The target is a HAD family hydrolase from Pseudomonadota. Its site combines helices and loops, with exposed aromatic and proline rings among charged, mostly acidic side chains.

Target sequence: MILFLDFDGVLHPEPFERMFCHLERFEAVMRDFPAVEIVISSMWRYQFGLEALRARFSKDIVARIIDTTLLPEHSGADTLTREREILNWLIAHRRMDESWLAVDDADWEFQWHRDQLIACASHVGFDDKAAEALRGKMETTLTR

Starting design, a 63-residue minibinder: MSLENKILIIIQIIKYFFDVYDFYLKVKNDKGKKTKKEKKKLIKLYTARKTRHLIHKIKELIQ

A model of the two together, with the target as the first chain:
């Protein structure tokens, strides 16, 4: 299973950012599901490469962060949503058959697979409610 | 609309301009292999996406 992870409005609230203040909570959930791989879908990928993005995480999580979604210059499209970027990554890696989830505050960018989204409120981020929602979807998806 | 939400909207707009300007500077100052045309396109795509995100975040705060 693959988790697509946003940063802004997830790992910290927007606009009042205590940078990565929710990272510990997120990593605690991911430690409960060690087989799940992480792909970063954040707009931070416009500025930072994979290794720089990995450097934010604990050593045991770093190895599970396998990639980012594609940059616009490789996709050729001006109007990609978060959901389309996720689907394009799955197609490019021939992993469309795998279960996946997304953790993101940009719920308006998901149309077809909204049941796979753990939506965060931007000004709150990955709070205890979002963590419990993620655990619930992980348990449901992994036990099918 | 609450005073808190009005303040959050103002801060969102300010952060948006700083983010876009910061990205513009990073791309303009990049010594990599990108052409001037490729840099301009990247700035345009980033700005358009940040603008769409700003609009939706403001809409969530307006009553």
């Amino acid at each position: 299973m693959i988790l697509f992870l946003d940063f802004d409005g997830v790992l910290h609230p927007e606009p009042f950012e205590r940078m990565f203040c929710h990272l510990e909570r997120f990593e605690a959930v991911m430690r409960d599901f060690p087989a799940v791989e992480i792909v970063i879908s954040s707009m931070w990928r416009y500025q930072f490469g994979l290794e720089a993005l990995r450097a934010r995480f604990s050593k045991d999580i770093v190895a599970r962060i396998i990639d980012t979604t594609l940059l616009p210059e490789h996709s050729g499209a001006d109007t990609l949503t978060r959901e389309r970027e996720i689907l394009n990554w799955l197609i490019a890696h021939r992993r469309m058959d795998e279960s996946w989830l997304a953790v993101d505050d940009a719920d308006w960018e998901f149309q077809w697979h909204r049941d796979q989204l753990i939506a965060c409120a931007s000004h709150v981020g990955f709070d205890d409610k979002a963590a419990e929602a993620l655990r619930g979807k992980m348990e449901t998806t992994l036990t099918r | 609309m609450s005073l808190e939400n009005k303040i959050l909207i103002i801060i969102q707009i300010i952060k948006y301009f700083f983010d876009v300007y910061d990205f513009y500077l990073k791309v303009k100052n990049d010594k990599g292999k990108k052409t001037k045309k490729e840099k301009k396109k990247l700035i345009k795509l980033y700005t358009a996406r940040k603008t769409r995100h700003l609009i939706h975040k403001i809409k969530e705060l307006i009553q």

All structures and outcomes were computed rather than measured, so every effect on binding is a prediction.

## Variant 1: position 49

Given p.Arg49Glu, the binder was predicted to bind better than the starting design. Arg49, on its second helix, had paired with target Glu85 and Glu109 but lay near target Arg45 and Arg82. Glutamate kept the packing against target Met43, formed a salt bridge with Arg82 and hydrogen-bonded to target Tyr46. These gains, with new hydrogen bonds from binder Arg52, apparently outweighed the nearness of target Glu85. This became the incumbent.

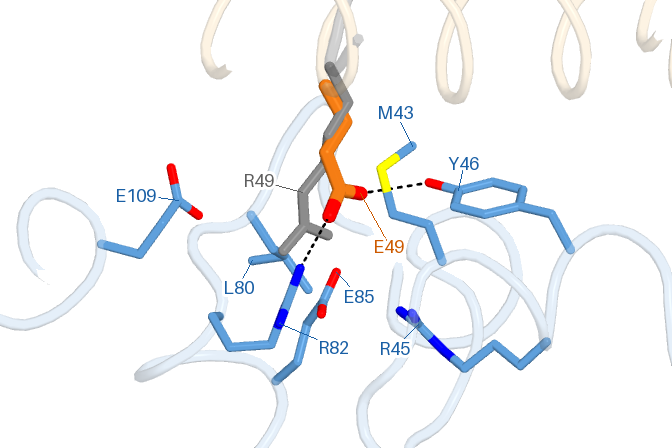
p.Arg49Glu, old side chain in gray and new in orange, with target residues including Tyr46, Arg82 and Glu85 in blue. Only one of the repeated predictions is pictured each time, with dashes for its possible hydrogen bonds; the text goes by what most predictions agree on, which may be fewer bonds.

## Variant 2: positions 38 and 52

When p.Glu38Tyr + p.Arg52Met was evaluated, the prediction was strongly unfavorable. The complex could not be modeled reliably. Binder Glu38 had only grazed the target, whereas Arg52 had bonded to target Thr79, Glu109 and the Leu80 backbone. Methionine cannot replace those polar contacts, a plausible cause, though neither mutation was tested alone.

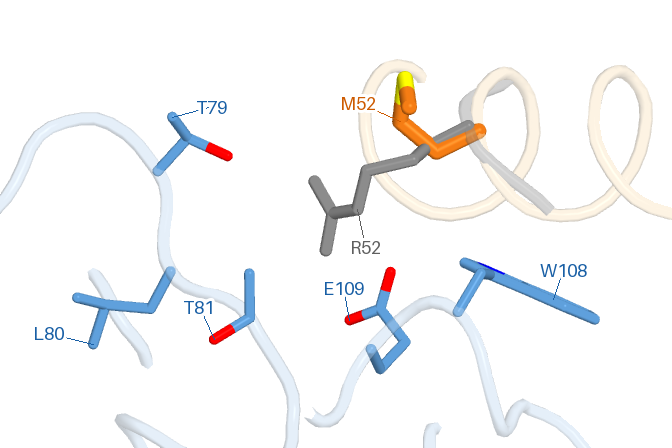
p.Arg52Met, overlaid on the incumbent's pose, with target Thr79, Leu80 and Glu109.

## Variant 3: positions 45 and 52

The pair p.Leu45Tyr + p.Arg52Ala stood far below the incumbent in predicted binding. Binder Leu45 had rested against target Pro72, Glu73 and Asp78, of which tyrosine kept only Pro72. Alanine gave up all the polar contacts of binder Arg52. Either loss could have contributed.

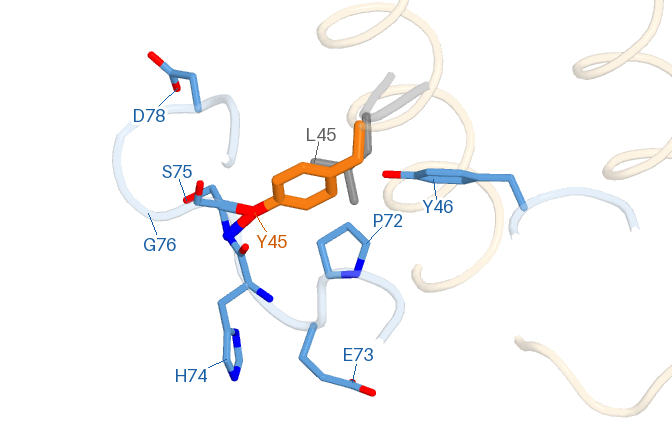
p.Leu45Tyr with target Pro72, Glu73 and Asp78.

## Variant 4: position 22

For p.Asp22Leu, the prediction was essentially no change in binding. The aspartate, on the binder's first helix, had only brushed target Gln47, and leucine found no lasting partner, suggesting a peripheral position. The mutation was not kept.

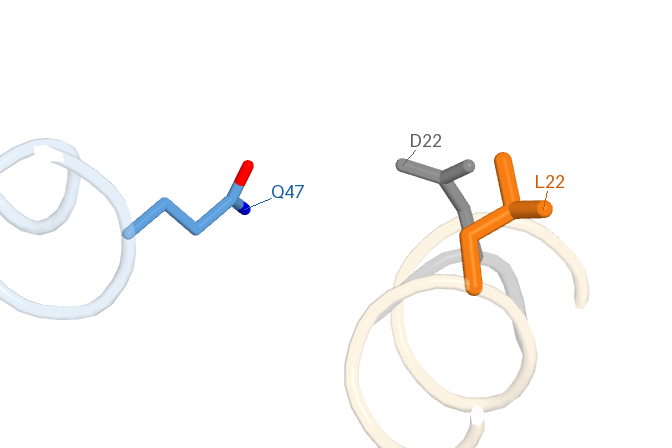
p.Asp22Leu with target Gln47.

## Variant 5: positions 41 and 56

Next came p.Lys41Asn + p.His56Ile, and predicted binding worsened sharply. Binder Lys41 had scarcely reached target Asp78, while His56 had lain against target Trp108. Branched isoleucine may fit that ring poorly, but no dependable bound structure emerged, so the cause remained open.

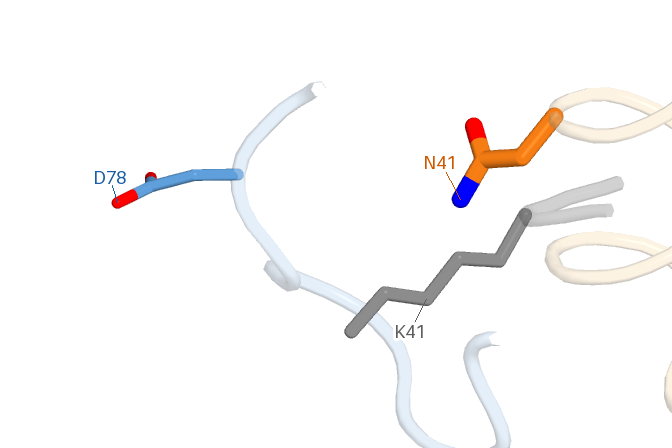
p.Lys41Asn with target Asp78.

## Variant 6: position 56

Given p.His56Glu, the binder was expected to bind about as before. Glutamate preserved the contact with target Trp108, so a ring did not seem necessary here. Binder Arg52 lost its hydrogen bond to target Thr79 without evident cost. The incumbent stayed.

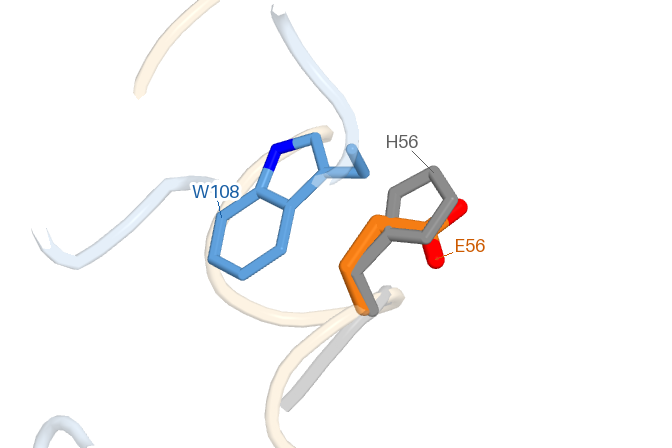
p.His56Glu with target Trp108.

## Variant 7: positions 26 and 60

Evaluation of p.Lys26Phe + p.Glu60Lys returned a favorable prediction. Binder Glu60 had faced the like charge of target Asp107, whereas lysine formed a salt bridge there and lay against target Trp108. At binder position 26, phenylalanine traded a hydrogen bond with target Gln47 for packing. Turning repulsion into attraction is a plausible explanation, but it was not isolated. Both mutations were carried forward.

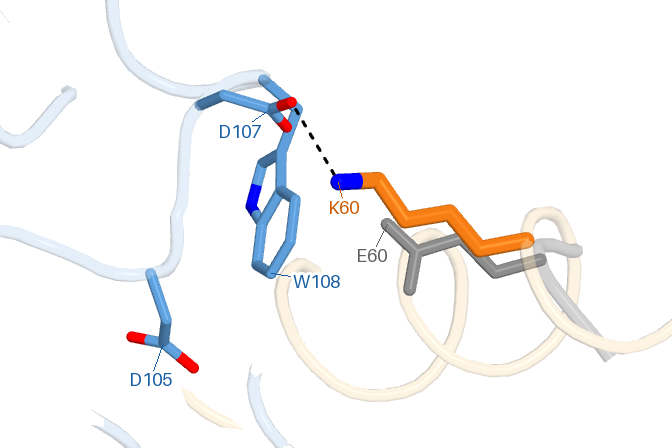
p.Glu60Lys with target Asp105, Asp107 and Trp108.

## Variant 8: positions 15 and 57

Set against the incumbent, p.Lys15Tyr + p.Lys57His was predicted to underperform. Both binder lysines had formed salt bridges with target Glu14, and Lys15 also with target Glu17. Tyrosine made no stable contact, while histidine stayed against target Trp108 and hydrogen-bonded to Ser122. That was probably poor compensation for removing positive charge beside an acidic loop.

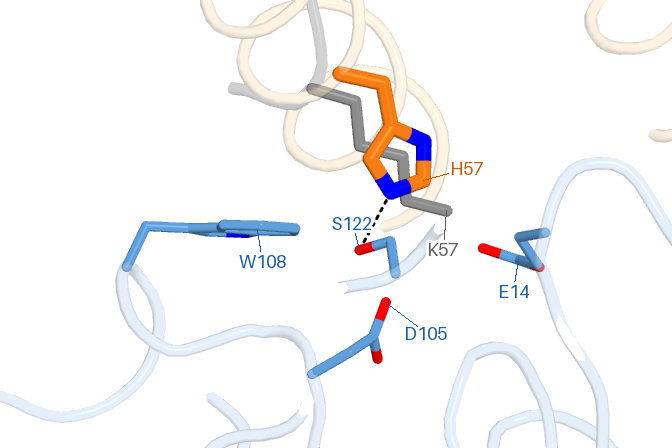
p.Lys57His with target Glu14, Trp108 and Ser122.

## Variant 9: position 26

For p.Phe26Leu, computed binding was about the same. Leucine sat against target Gln47 as phenylalanine had, suggesting that this contact needed no aromatic ring. The incumbent retained Phe26.

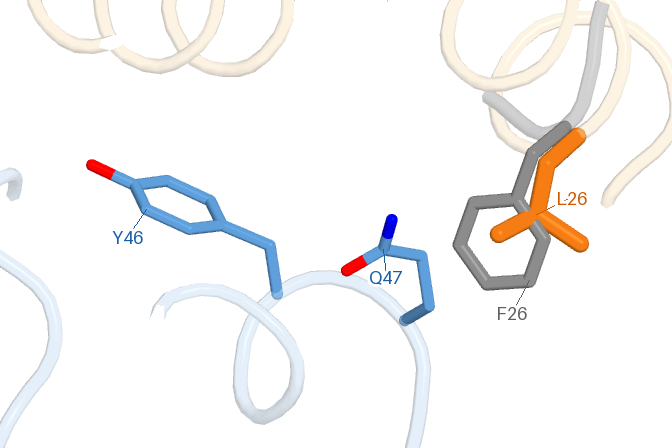
p.Phe26Leu with target Tyr46 and Gln47.

## Variant 10: positions 42 and 56

The predicted consequence of p.Leu42Pro + p.His56Ile was far weaker binding, with no reliable placement of the binder. Its Leu42 had touched target Tyr46, and its His56 target Trp108. Proline lacks the backbone hydrogen-bond donor a helix needs and may have distorted the second helix. However, p.His56Ile also appeared in variant 5, so proline could not be singled out.

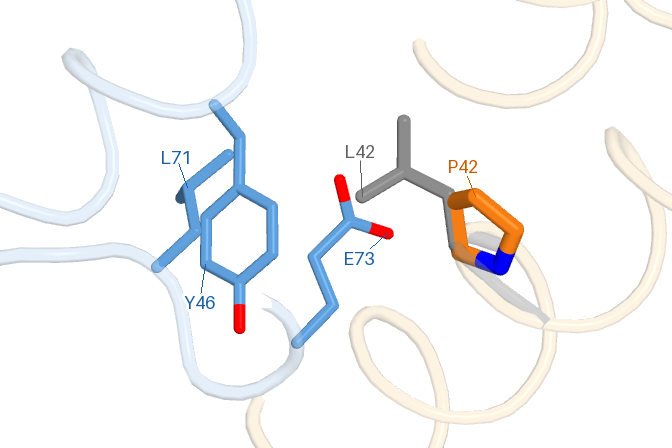
p.Leu42Pro, overlaid on the incumbent's pose, with target Tyr46, Leu71 and Glu73.

## Variant 11: positions 22 and 53

With p.Asp22Lys + p.His53Asn, the binder was expected to bind much as the incumbent did. Its Lys22 had no steady partner. Binder His53 had rested on target Trp108 and Glu109, and asparagine stayed on Trp108 and hydrogen-bonded to it. This perhaps offset a lost bond between binder Glu49 and target Tyr46. Neither mutation was kept.

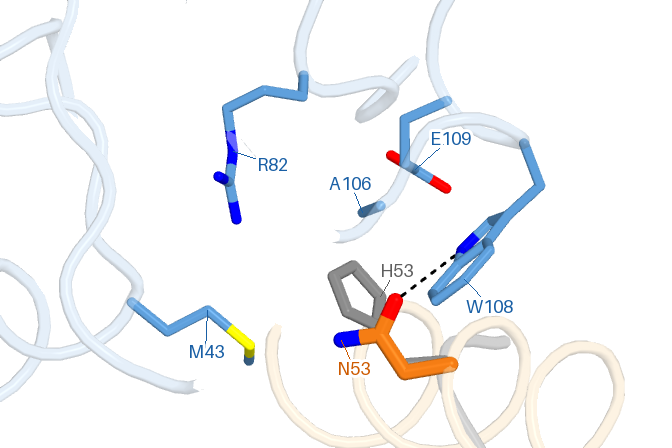
p.His53Asn with target Trp108 and Glu109.

## Variant 12: positions 42 and 53

On evaluation, p.Leu42Ile + p.His53Trp drew an unfavorable prediction. Binder position 42 shifted from target Tyr46 to Pro72 and Glu73, while the new tryptophan kept target Trp108 and bonded to Glu14. Binder Leu8 lost target Pro15 and Phe16, and binder Ile11 lost Pro15. The altered shapes may have levered the first helix away from that loop.

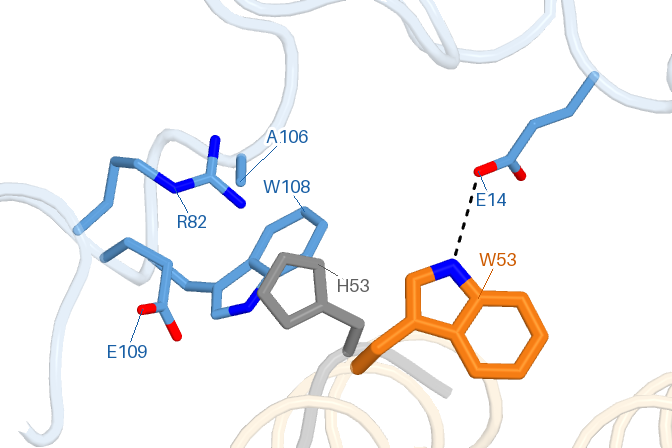
p.His53Trp with target Glu14, Trp108 and Glu109.

## Variant 13: positions 15 and 52

The combination p.Lys15Gly + p.Arg52Met ranked below the incumbent in predicted binding. Neither new residue held a contact, so the salt bridges from these positions to target Glu14, Glu17 and Glu109 disappeared. Binder Leu8 and Gln12 also left target Pro15. A new bridge from binder Lys50 to target Glu14 apparently did not make up the difference.

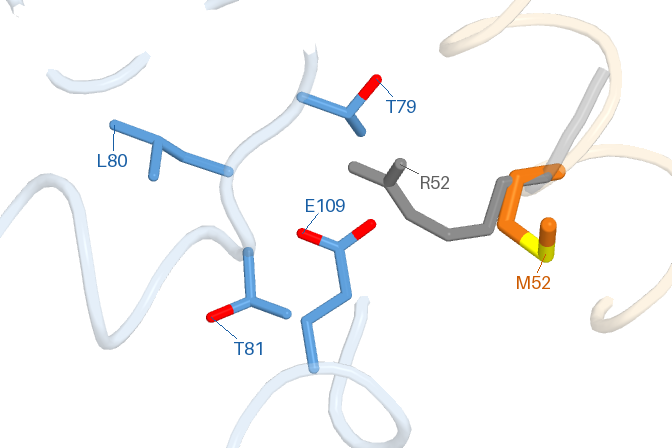
p.Arg52Met with target Thr79, Leu80 and Glu109.

## Variant 14: positions 11 and 12

For p.Ile11Gly + p.Gln12Tyr, the prediction was a better binder. Glycine surrendered most of binder Ile11's contact with target Pro15 and Phe16. Where glutamine had touched only Pro15, tyrosine covered target Glu14 and Pro15 and hydrogen-bonded to the backbones of target Glu14 and His123. Binder Ile7 gained target Phe16, and binder Leu8 gained His123. Glycine may have made room while tyrosine anchored the helix, but their shares were not separated. Both entered the incumbent.

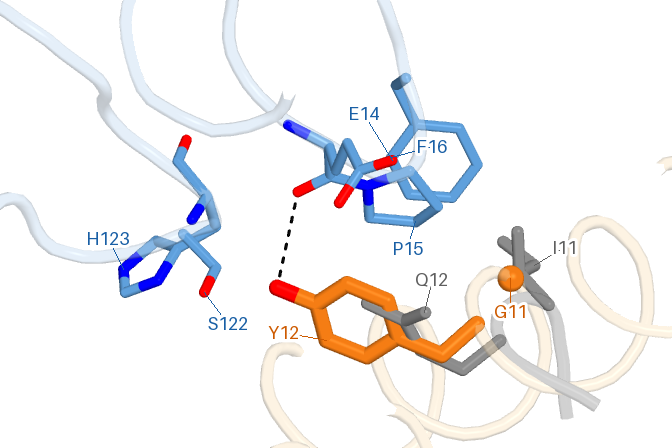
p.Ile11Gly + p.Gln12Tyr with target Glu14, Pro15, Phe16 and His123.

## Variant 15: positions 23 and 26

In the case of p.Phe23Tyr + p.Phe26Thr, predicted binding held. Tyrosine preserved the ring's packing against target Tyr46 and Gln47. Threonine hardly reached Gln47, suggesting that packing from binder position 26 mattered little. The incumbent was unchanged.

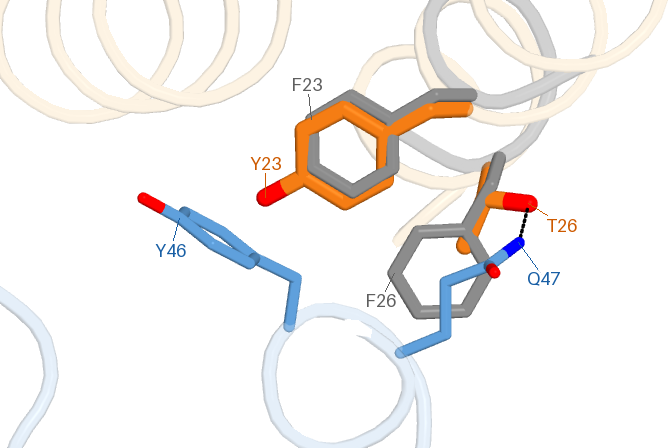
p.Phe23Tyr + p.Phe26Thr with target Tyr46 and Gln47.

## Variant 16: positions 15 and 22

Given p.Lys15Arg + p.Asp22Glu, the binder was predicted to bind about equally well. Arginine kept the salt bridge to target Glu17 but lost Glu14 and Pro15, so a positive charge beside the loop may have sufficed. Binder position 22 remained out of steady contact. Neither mutation was adopted.

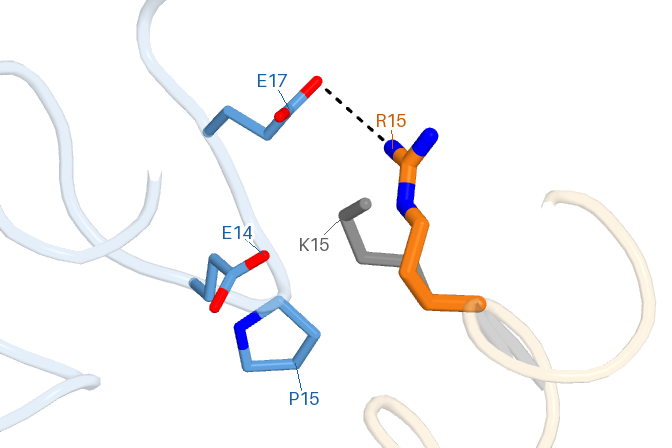
p.Lys15Arg with target Glu14, Pro15 and Glu17.

## Variant 17: position 50

When p.Lys50Tyr was evaluated, the predicted effect was neutral. The ring lay against target Met43 as the lysine had, suggesting that either offered enough nonpolar surface. Binder Tyr12 lost its bond to the target His123 backbone without a clear penalty. The incumbent kept Lys50.

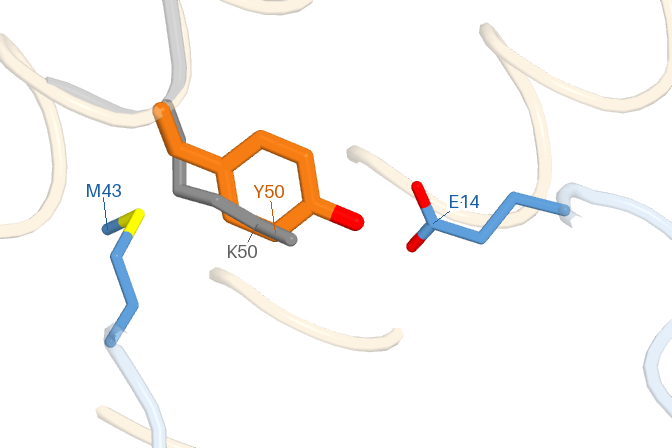
p.Lys50Tyr with target Glu14 and Met43.

## The design and its interface

The best design was variant 14, carrying p.Ile11Gly + p.Gln12Tyr + p.Lys26Phe + p.Arg49Glu + p.Glu60Lys. It was predicted to bind far better than the start, and its interface was modeled with confidence.

Final sequence: MSLENKILIIGYIIKYFFDVYDFYLFVKNDKGKKTKKEKKKLIKLYTAEKTRHLIHKIKKLIQ

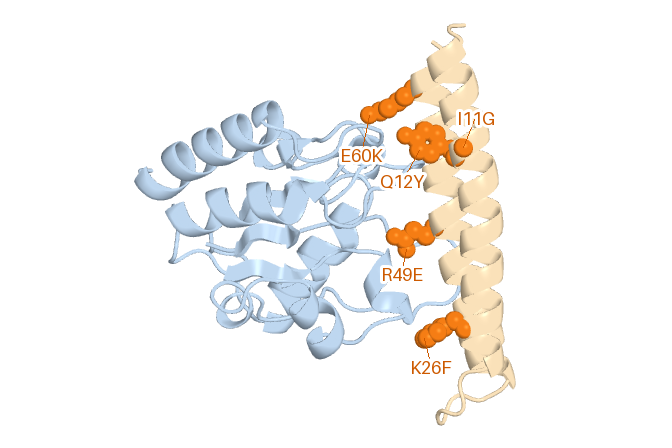
The whole complex, target in pale blue and binder in pale orange, with side chains that differ from the start as orange spheres.

On the binder's first helix, the predictions favored nonpolar Ile7 and Leu8, Gly11 together with Tyr12, and a positive residue at 15, all facing the target loop from Glu14 to Glu17. An aromatic ring at binder position 23 covered target Tyr46 and Gln47.

On the second helix, they favored locally matched charges: binder Glu49, Arg52, Lys57 and Lys60 opposite target Arg82, Glu109, Glu14 and Asp107, respectively. Binder Leu42, Leu45 and Tyr46 supplied packing around target Met43, Tyr46 and Pro72, and modest polar side chains at binder positions 53 and 56 suited target Trp108. Binder positions 22, 26 and 50 tolerated varied chemistry.

The predictions argued against removing the binder's positive charges at 15, 52 and 57, and against proline or isoleucine at 42, tyrosine at 45, tryptophan at 53 and isoleucine at 56, although each of these cautions rested on paired mutations.